The site on this lipocalin-like domain poses a mixed chemical problem. Its strands offer isoleucine, leucine and valine side chains that reward greasy contact, but lysines, threonines and a tyrosine are interspersed among them. The surrounding loops are rich in glycine and asparagine, whose exposed backbone can form hydrogen bonds. A binder must therefore cover the hydrophobic patches without burying polar groups at a loss, and must place its charges with the lysines in mind.

The target was a lipocalin-like domain-containing protein from Flavobacteriaceae, and the binder was a 93-residue helical minibinder. All structures and all effects on binding described here were computed by a prediction model; none was measured in a laboratory.

Target sequence: MILSFISCSEKIVGEWNVHKYQITKPGVENITLTNIGTMTFKSNHKGEKNLDYTVLGMQKKDNVSFTWKLTENYITIDSENSDFAKTWIILENKNSSQIWKSTNGENEVQTLELSK
Starting binder sequence: SDEEEREAMRRLFRDYRALFKQAGGADKVMDRAAERIERIDDDEDRRIMLKAVKSYLNGEDEEPMDEVMDNPNLFDVFIALLAEGVDLVEENQ

Predicted starting complex, target first:
Amino acid sequence: MILSFISCSEKIVGEWNVHKYQITKPGVENITLTNIGTMTFKSNHKGEKNLDYTVLGMQKKDNVSFTWKLTENYITIDSENSDFAKTWIILENKNSSQIWKSTNGENEVQTLELSK
Amino acid sequence: SDEEEREAMRRLFRDYRALFKQAGGADKVMDRAAERIERIDDDEDRRIMLKAVKSYLNGEDEEPMDEVMDNPNLFDVFIALLAEGVDLVEENQ
């Protein structure tokens, strides 16, 4: 019984490929970026990212360390100067696949898909 | 802290609500919510969830949602409703 607590939160730990980063906005063509780099989640709730991507002609490099807090339903990422530093609702949390969604409320949805 | 995390979640929920209202999907989200809430077996849980979701979608008091956030089973249902709401908005675009 007590051992079940140990296994609850650690599927995210490890190195993940950011397979997809998608921005959806009504009346505008979706922006879909694939294979933009990696995010590594450490068991001490710290992490590293190595991301390189271009949005609307603007290249972004995000090599900034982060911290994270995970519940069954959401993950909050804290990082300086990062498009990903916010709270994400978790739609899929498997050992080899993560799907997260968020919004800024301005008719725009962000989707992240991570894979190992 | 726990209060900072709860405030972050409230902000996210307001952003989702703004998305639903702007995209014209709020009625569809309410219909889907009714379907999921009807499947809740416990009468008290069903009452709590209905009150919280109605208040949320109507832009009323946020206190009813606190009871949902404090109940992991109800919170799971609410998160699923938000995800379905996004799918409905995306389909309407």

In the starting model, two binder helices met the target. On helix 1, Leu12 covered target Thr87 and Ile89, Tyr16 lay against Ile89 and Thr103 and hydrogen-bonded to the backbone of Lys101, and Leu19 contacted Asn107 and Val109. On helix 5, Phe75 touched target Tyr74, Ile79 touched Asn73, Leu82 reached Ile89, Val86 met Val109, and Glu90 formed a salt bridge with Lys101. This design was the first parent.

Trial 1 combined E7R + R11E on helix 1. According to the prediction, the pair made the binder worse at holding the target, and the parent was retained. Neither Glu7 nor Arg11 had a steady target contact, and the variant's pose was too uncertain to interpret. The contacts therefore do not explain the loss.

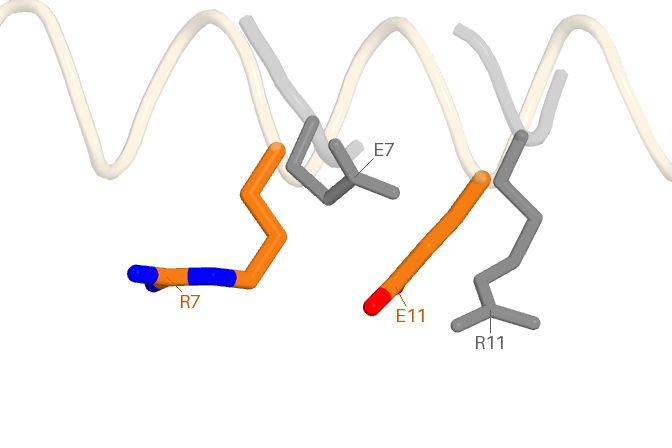
Close-up of E7R + R11E, with the old side chains in gray and the new ones in orange; no target residue, which would be blue, lies close enough to be drawn. Only one of the repeated predictions is pictured each time, with dashes for its possible hydrogen bonds; some don't hold up in repeat predictions, and the text doesn't count them.

Trial 2 tested D15Q on helix 1. Its computed affinity decreased relative to the parent, which stayed in place. Asp15 had rested against target Asn104. Glutamine is longer and uncharged, and may have suited this loop less well, but the variant had no reliable pose to show how.

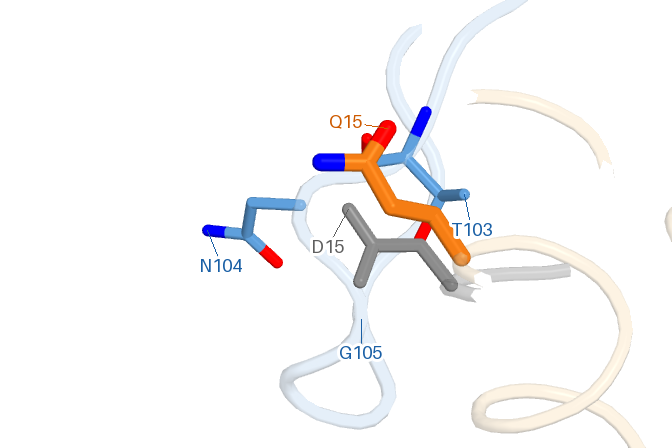
Close-up of D15Q beside target residues Thr103, Asn104 and Gly105.

Trial 3 joined L12Y on helix 1 to V86Q on helix 5. The variant was expected to fall far short of the parent in binding the target, and was not adopted. Leu12 had covered Thr87 and Ile89, and Val86 had covered Val109. Both substitutions put polar groups where aliphatic side chains had been, a plausible cause of the large loss, though the trial could not apportion it and the new pose was unclear.

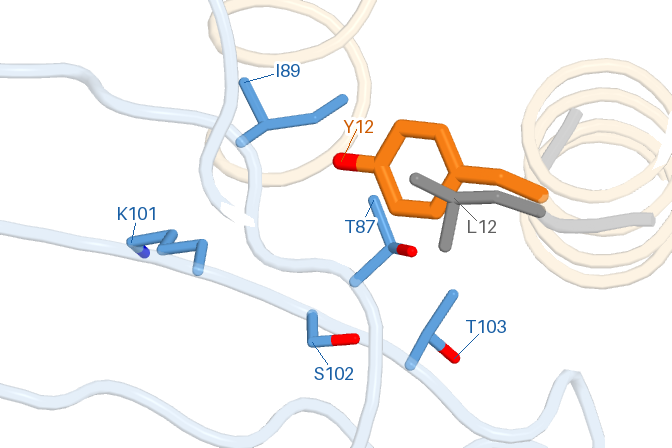
Close-up of L12Y, laid onto the parent's pose, near target residues Thr87, Ile89, Lys101, Ser102 and Thr103.

Trial 4 paired L19V with A23G, both on helix 1. The variant was scored against the parent, and its predicted binding was judged worse; the parent was kept. Leu19 had touched target Asn107 and Val109, while Ala23 had only grazed Asn107. Valine is shorter than leucine and glycine tends to loosen a helix, so either change could have contributed. No dependable pose was available to separate them.

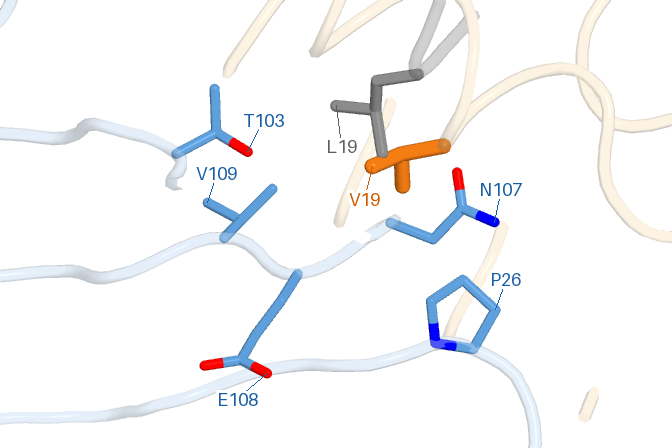
Close-up of L19V near target residues Pro26, Thr103, Asn107, Glu108 and Val109.

Trial 5 combined Q22M on helix 1 with A83L on helix 5. In the model, the binder held the target about as before, and the parent was unchanged. Gln22 had hydrogen-bonded to the backbone of target Asn107; Met22 lost that bond but lay against Glu106 and Asn107. Leu83 gained contact with Ile89 and Leu91, which Ala83 had scarcely met. The added greasy contact may have offset the lost polar one.

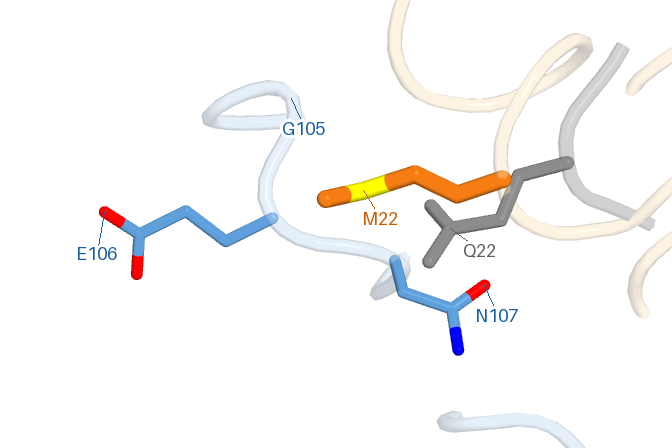
Close-up of Q22M near target residues Gly105, Glu106 and Asn107.

Trial 6 joined F75S and V86A, both on helix 5. According to the prediction, the pair made the binder better at holding the target, and both substitutions were carried into a new parent. Phe75 had lain against target Tyr74, whereas Ser75 hydrogen-bonded to Asn73. Ala86 still touched Val109 with a smaller side chain. The new polar contact may have helped, but the two effects were not separated.

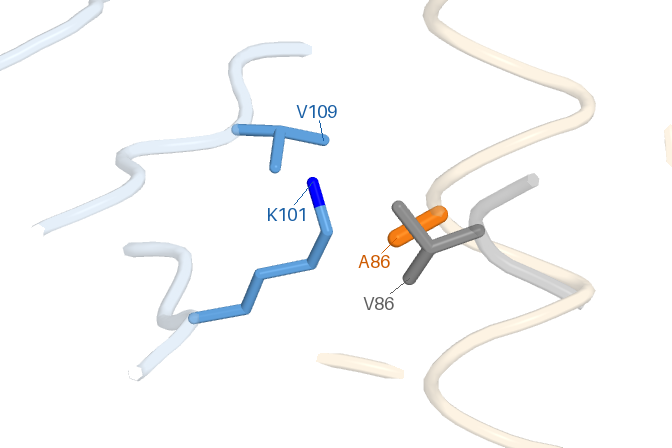
Close-up of V86A near target residues Lys101 and Val109.

Trial 7 placed A18L + L19F on helix 1. Computed affinity decreased relative to the parent, so neither substitution was kept. Leu18 stayed against target Gly105, as Ala18 had. Phe19 kept Asn107, Glu108 and Val109 and gained Pro26, but lost Thr103. Elsewhere, Ser75 lost its hydrogen bond to Asn73 and Leu82 its contact with Ile89. The added bulk may have shifted the binder slightly, at the expense of contacts on helix 5.

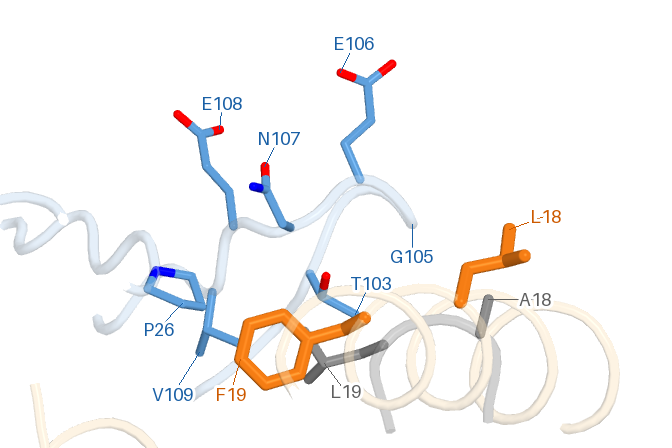
Close-up of A18L + L19F near target residues Pro26, Thr103, Gly105, Glu106, Asn107, Glu108 and Val109.

Trial 8 combined M9L on helix 1 with S75T on helix 5. The variant was expected to surpass the parent in binding the target, and became the new parent with both substitutions. Leu9 covered target Tyr74 just as Met9 had. Thr75 lost the hydrogen bond to Asn73 and had no steady contact, while the unchanged Glu5 gained a salt bridge with Lys69. That charge pairing may have contributed, but the gain cannot be assigned to either substitution.

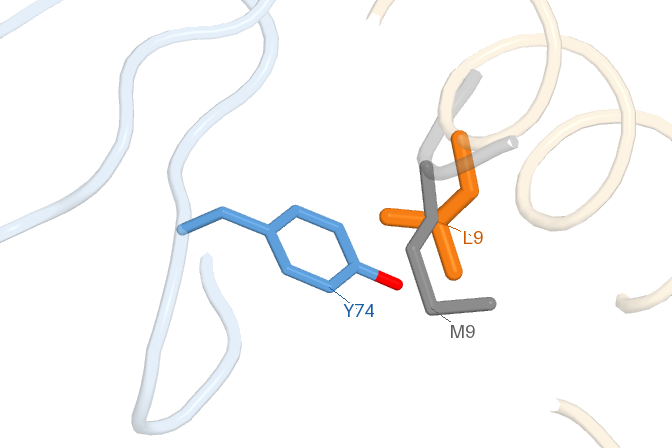
Close-up of M9L near target residue Tyr74.

Trial 9 tested A18N + L19V on helix 1. Scored against the parent, the variant was predicted to bind far worse, and it was set aside. In the parent, Ala18 touched target Gly105, and Leu19 spanned Thr103, Asn107, Glu108 and Val109. The pair brought a larger polar group to one position and a shorter aliphatic one to the next. Either could have disturbed the fit, but no clear pose emerged.

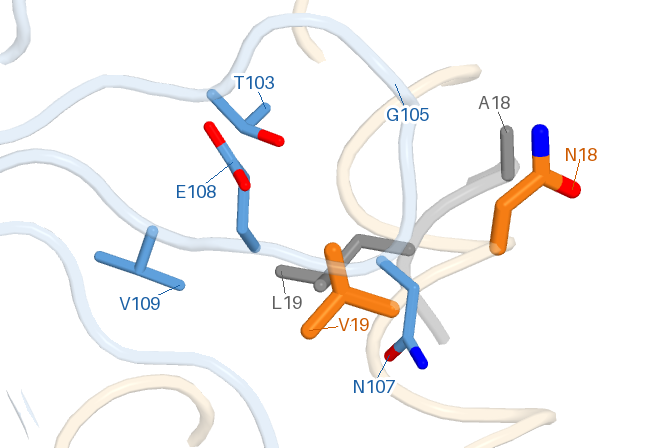
Close-up of A18N + L19V near target residues Thr103, Gly105, Asn107, Glu108 and Val109.

Trial 10 tested E4D near the start of helix 1. In the model, the binder held the target about as before, and the parent stood. Neither Glu4 nor Asp4 had a steady target contact. The negative charge was also preserved, so a neutral result is unsurprising.

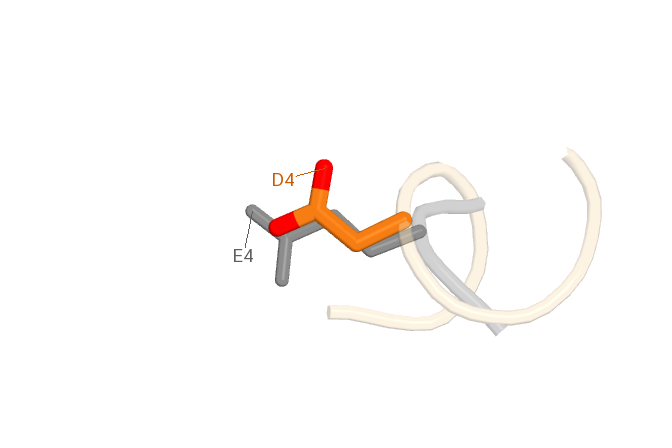
Close-up of E4D, where no target residue lies close enough to be drawn.

Trial 11 joined L19I on helix 1 to L82M on helix 5. According to the prediction, the pair made the binder far worse at holding the target, and the parent was kept. Leu19 had its broad contact with Thr103, Asn107, Glu108 and Val109, whereas Leu82 only brushed Ile89. Isoleucine is as greasy as leucine but branches nearer the backbone, so shape may have mattered at position 19. L82M was not tested separately, and the pose was unreadable.

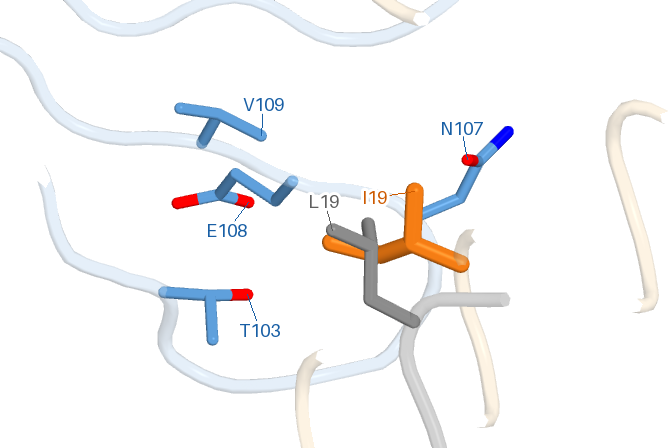
Close-up of L19I near target residues Thr103, Asn107, Glu108 and Val109.

Trial 12 combined A18L + L19G on helix 1. Its computed affinity fell far below that of the parent, which remained in place. Gly19 has no side chain with which to replace leucine's contacts with Thr103, Asn107, Glu108 and Val109, a likely contributor to the loss. The role of Leu18 remained unresolved, as did the pose.

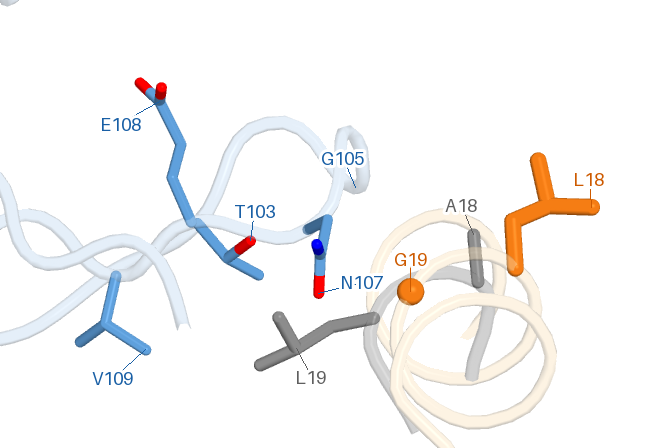
Close-up of A18L + L19G, laid onto the parent's pose, near target residues Thr103, Gly105, Asn107, Glu108 and Val109.

Trial 13 paired L12I with L19S on helix 1. The variant was expected to fall far short of the parent in binding the target, and was rejected. Leu12 had covered Thr87 and Ile89, and Leu19 the Thr103 to Val109 region. Serine is small and polar, so lost hydrophobic cover at position 19 is a reasonable inference. L12I may also have contributed, and no trustworthy pose was obtained.

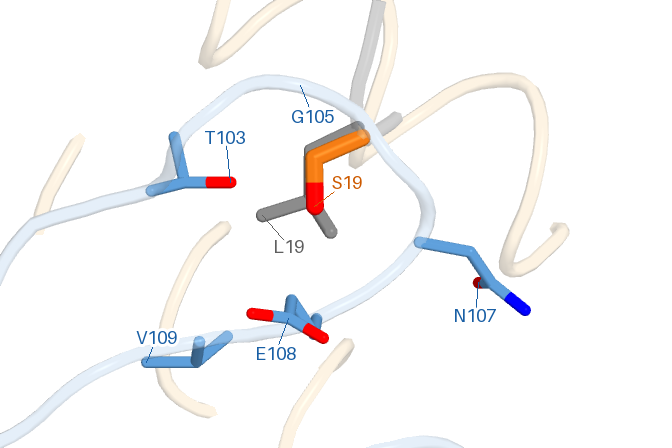
Close-up of L19S, laid onto the parent's pose, near target residues Thr103, Gly105, Asn107, Glu108 and Val109.

Trial 14 tested Y16F alone on helix 1. The variant was scored against the parent, and its predicted binding was judged far better; Phe16 was carried forward in a new parent. Tyr16 had lain against target Ile89, Ser102 and Thr103 and hydrogen-bonded to the backbone of Lys101. Phe16 kept all three packing contacts and gave up only the hydrogen bond. The hydroxyl was probably costing more to bury than its bond returned.

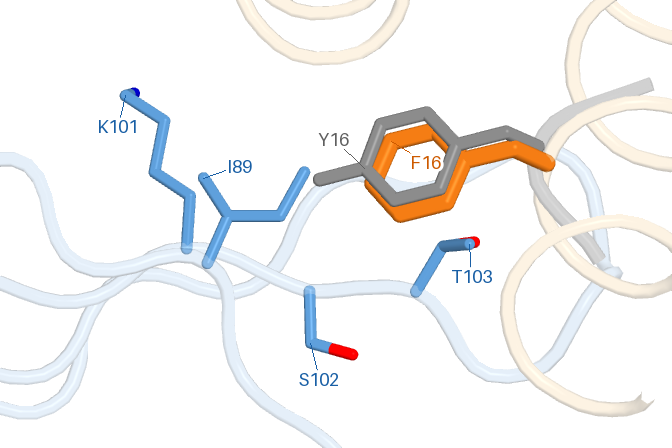
Close-up of Y16F near target residues Ile89, Lys101, Ser102 and Thr103.

Trial 15 tested D15N alone on helix 1. In the model, the binder held the target about as before, and the parent was retained. Asp15 had touched Asn104 and Gly105. Asn15 kept Asn104, exchanged Gly105 for Thr103, and hydrogen-bonded to the backbone of Thr103. The new bond may simply have balanced what was lost.

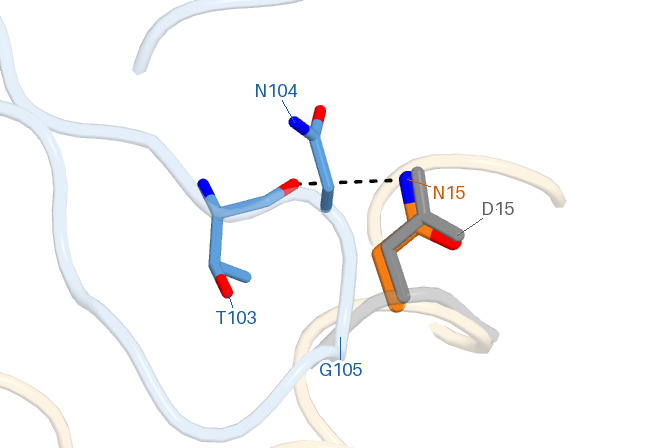
Close-up of D15N near target residues Thr103, Asn104 and Gly105.

Trial 16 tested E90K alone on helix 5. According to the prediction, it made the binder worse at holding the target, and the parent stayed. Glu90 had formed a salt bridge with target Lys101 and touched Thr24 and Val109; Lys90 kept only Thr24. Asp87 took up a salt bridge with Lys101, but this evidently did not compensate. Placing a positive charge near a target lysine is the likeliest fault.

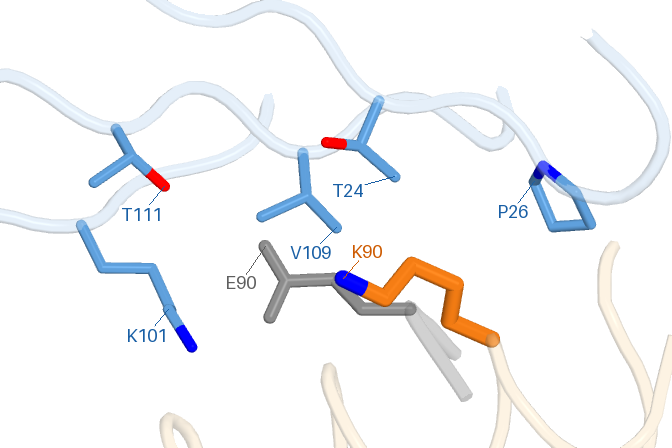
Close-up of E90K near target residues Thr24, Pro26, Lys101, Val109 and Thr111.

Trial 17 joined D15N on helix 1 to I79N on helix 5. Computed affinity decreased relative to the parent, and neither substitution was adopted. Asn15 made the same contacts as in trial 15, where it was neutral alone, so suspicion falls on position 79. Ile79 had covered target Tyr74 and Ile89, whereas Asn79 touched only Asn73. Polar asparagine probably could not replace that greasy contact.

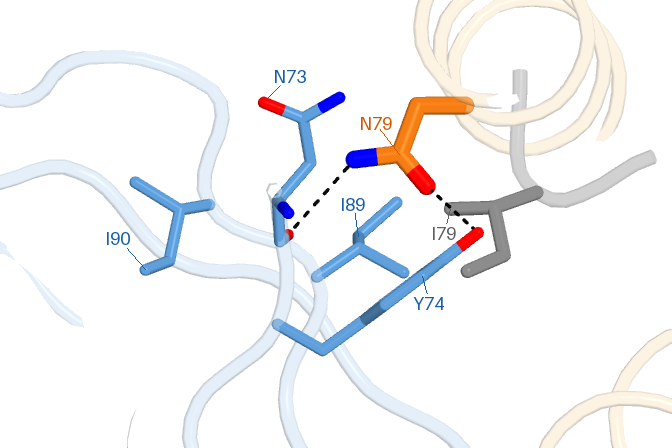
Close-up of I79N near target residues Asn73, Tyr74, Ile89 and Ile90.

Trial 18 combined D15N with A83L on helix 5. The variant was expected to equal the parent in binding the target, and the parent was kept. Asn15 again hydrogen-bonded to the backbone of Thr103. Leu83 lay more fully against Ile89 and Leu91 and reached Lys101, but Val89 lost Val109 and Gln93 lost its hydrogen bond to the backbone of Lys25. These losses may have cancelled the gain.

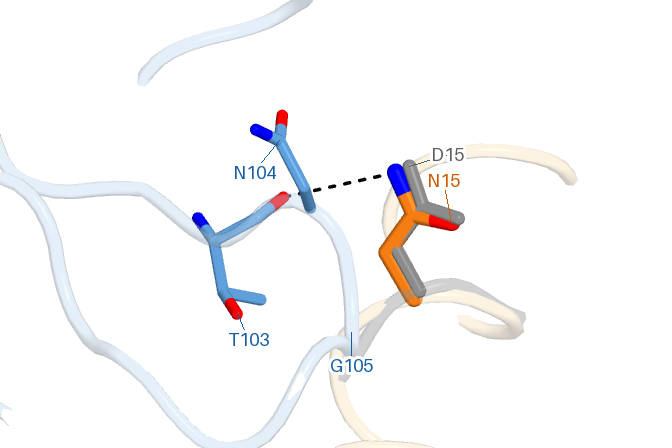
Close-up of D15N near target residues Thr103, Asn104 and Gly105.

Trial 19 paired L12A on helix 1 with I79V on helix 5. Scored against the parent, the variant was predicted to bind far worse, and it was not adopted. Ala12 kept target Thr87 but lost Ile89; Val79 kept Ile89 but exchanged Tyr74 for Asn73. Both side chains were trimmed, and the reduced hydrophobic cover plausibly explains the loss, without showing which position mattered more.

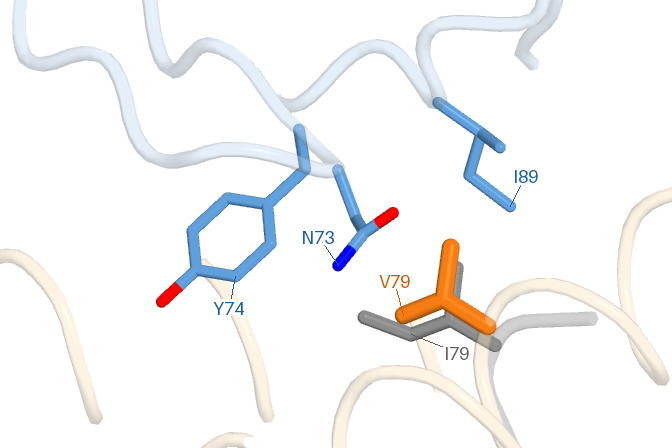
Close-up of I79V near target residues Asn73, Tyr74 and Ile89.

The best design overall was therefore the parent established in trial 14. It differed from the starting binder by M9L, Y16F, F75T and V86A, and was predicted to bind far better than that starting point.

Final binder sequence: SDEEEREALRRLFRDFRALFKQAGGADKVMDRAAERIERIDDDEDRRIMLKAVKSYLNGEDEEPMDEVMDNPNLTDVFIALLAEGADLVEENQ

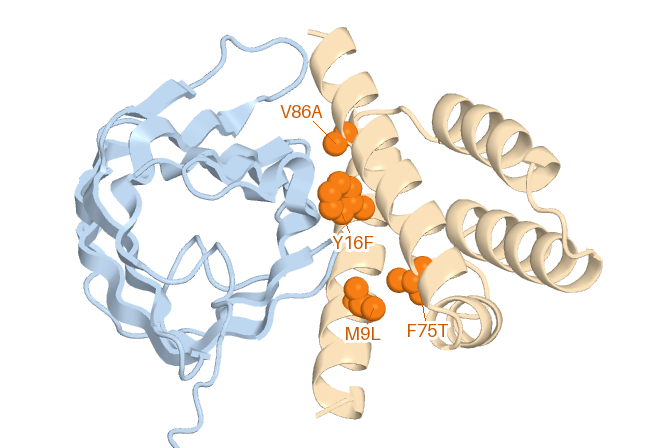
The whole final complex, with the target in pale blue, the binder in pale orange, and the side chains that differ from the start shown as orange spheres.

Taken together, the predictions favor a binder that lays a continuous greasy face across this site. The clearest single result is at position 16, where an aromatic ring without a hydroxyl suited target Ile89, Ser102 and Thr103. Leucine was the best residue tried at position 12, over Thr87 and Ile89, and at position 19, over Thr103, Asn107, Glu108 and Val109. Every replacement at these two positions accompanied a loss, though always alongside a second substitution. Isoleucine at position 79 also appears worth keeping for Tyr74 and Ile89, and asparagine there is best avoided.

Charge matters near Lys101, where the predictions favor glutamate at position 90 and disfavor lysine. At position 15, aspartate and asparagine were interchangeable beside the Asn104 loop, while glutamine was worse. Leucine at position 9 and small side chains at positions 75 and 86 belonged to improved designs, but their separate contributions remain unknown. Position 83 tolerated leucine without benefit in two pairings, and position 4 accepted either acid. The main things to avoid are polar or shortened side chains over the hydrophobic strands, and positive charge beside the target's lysines.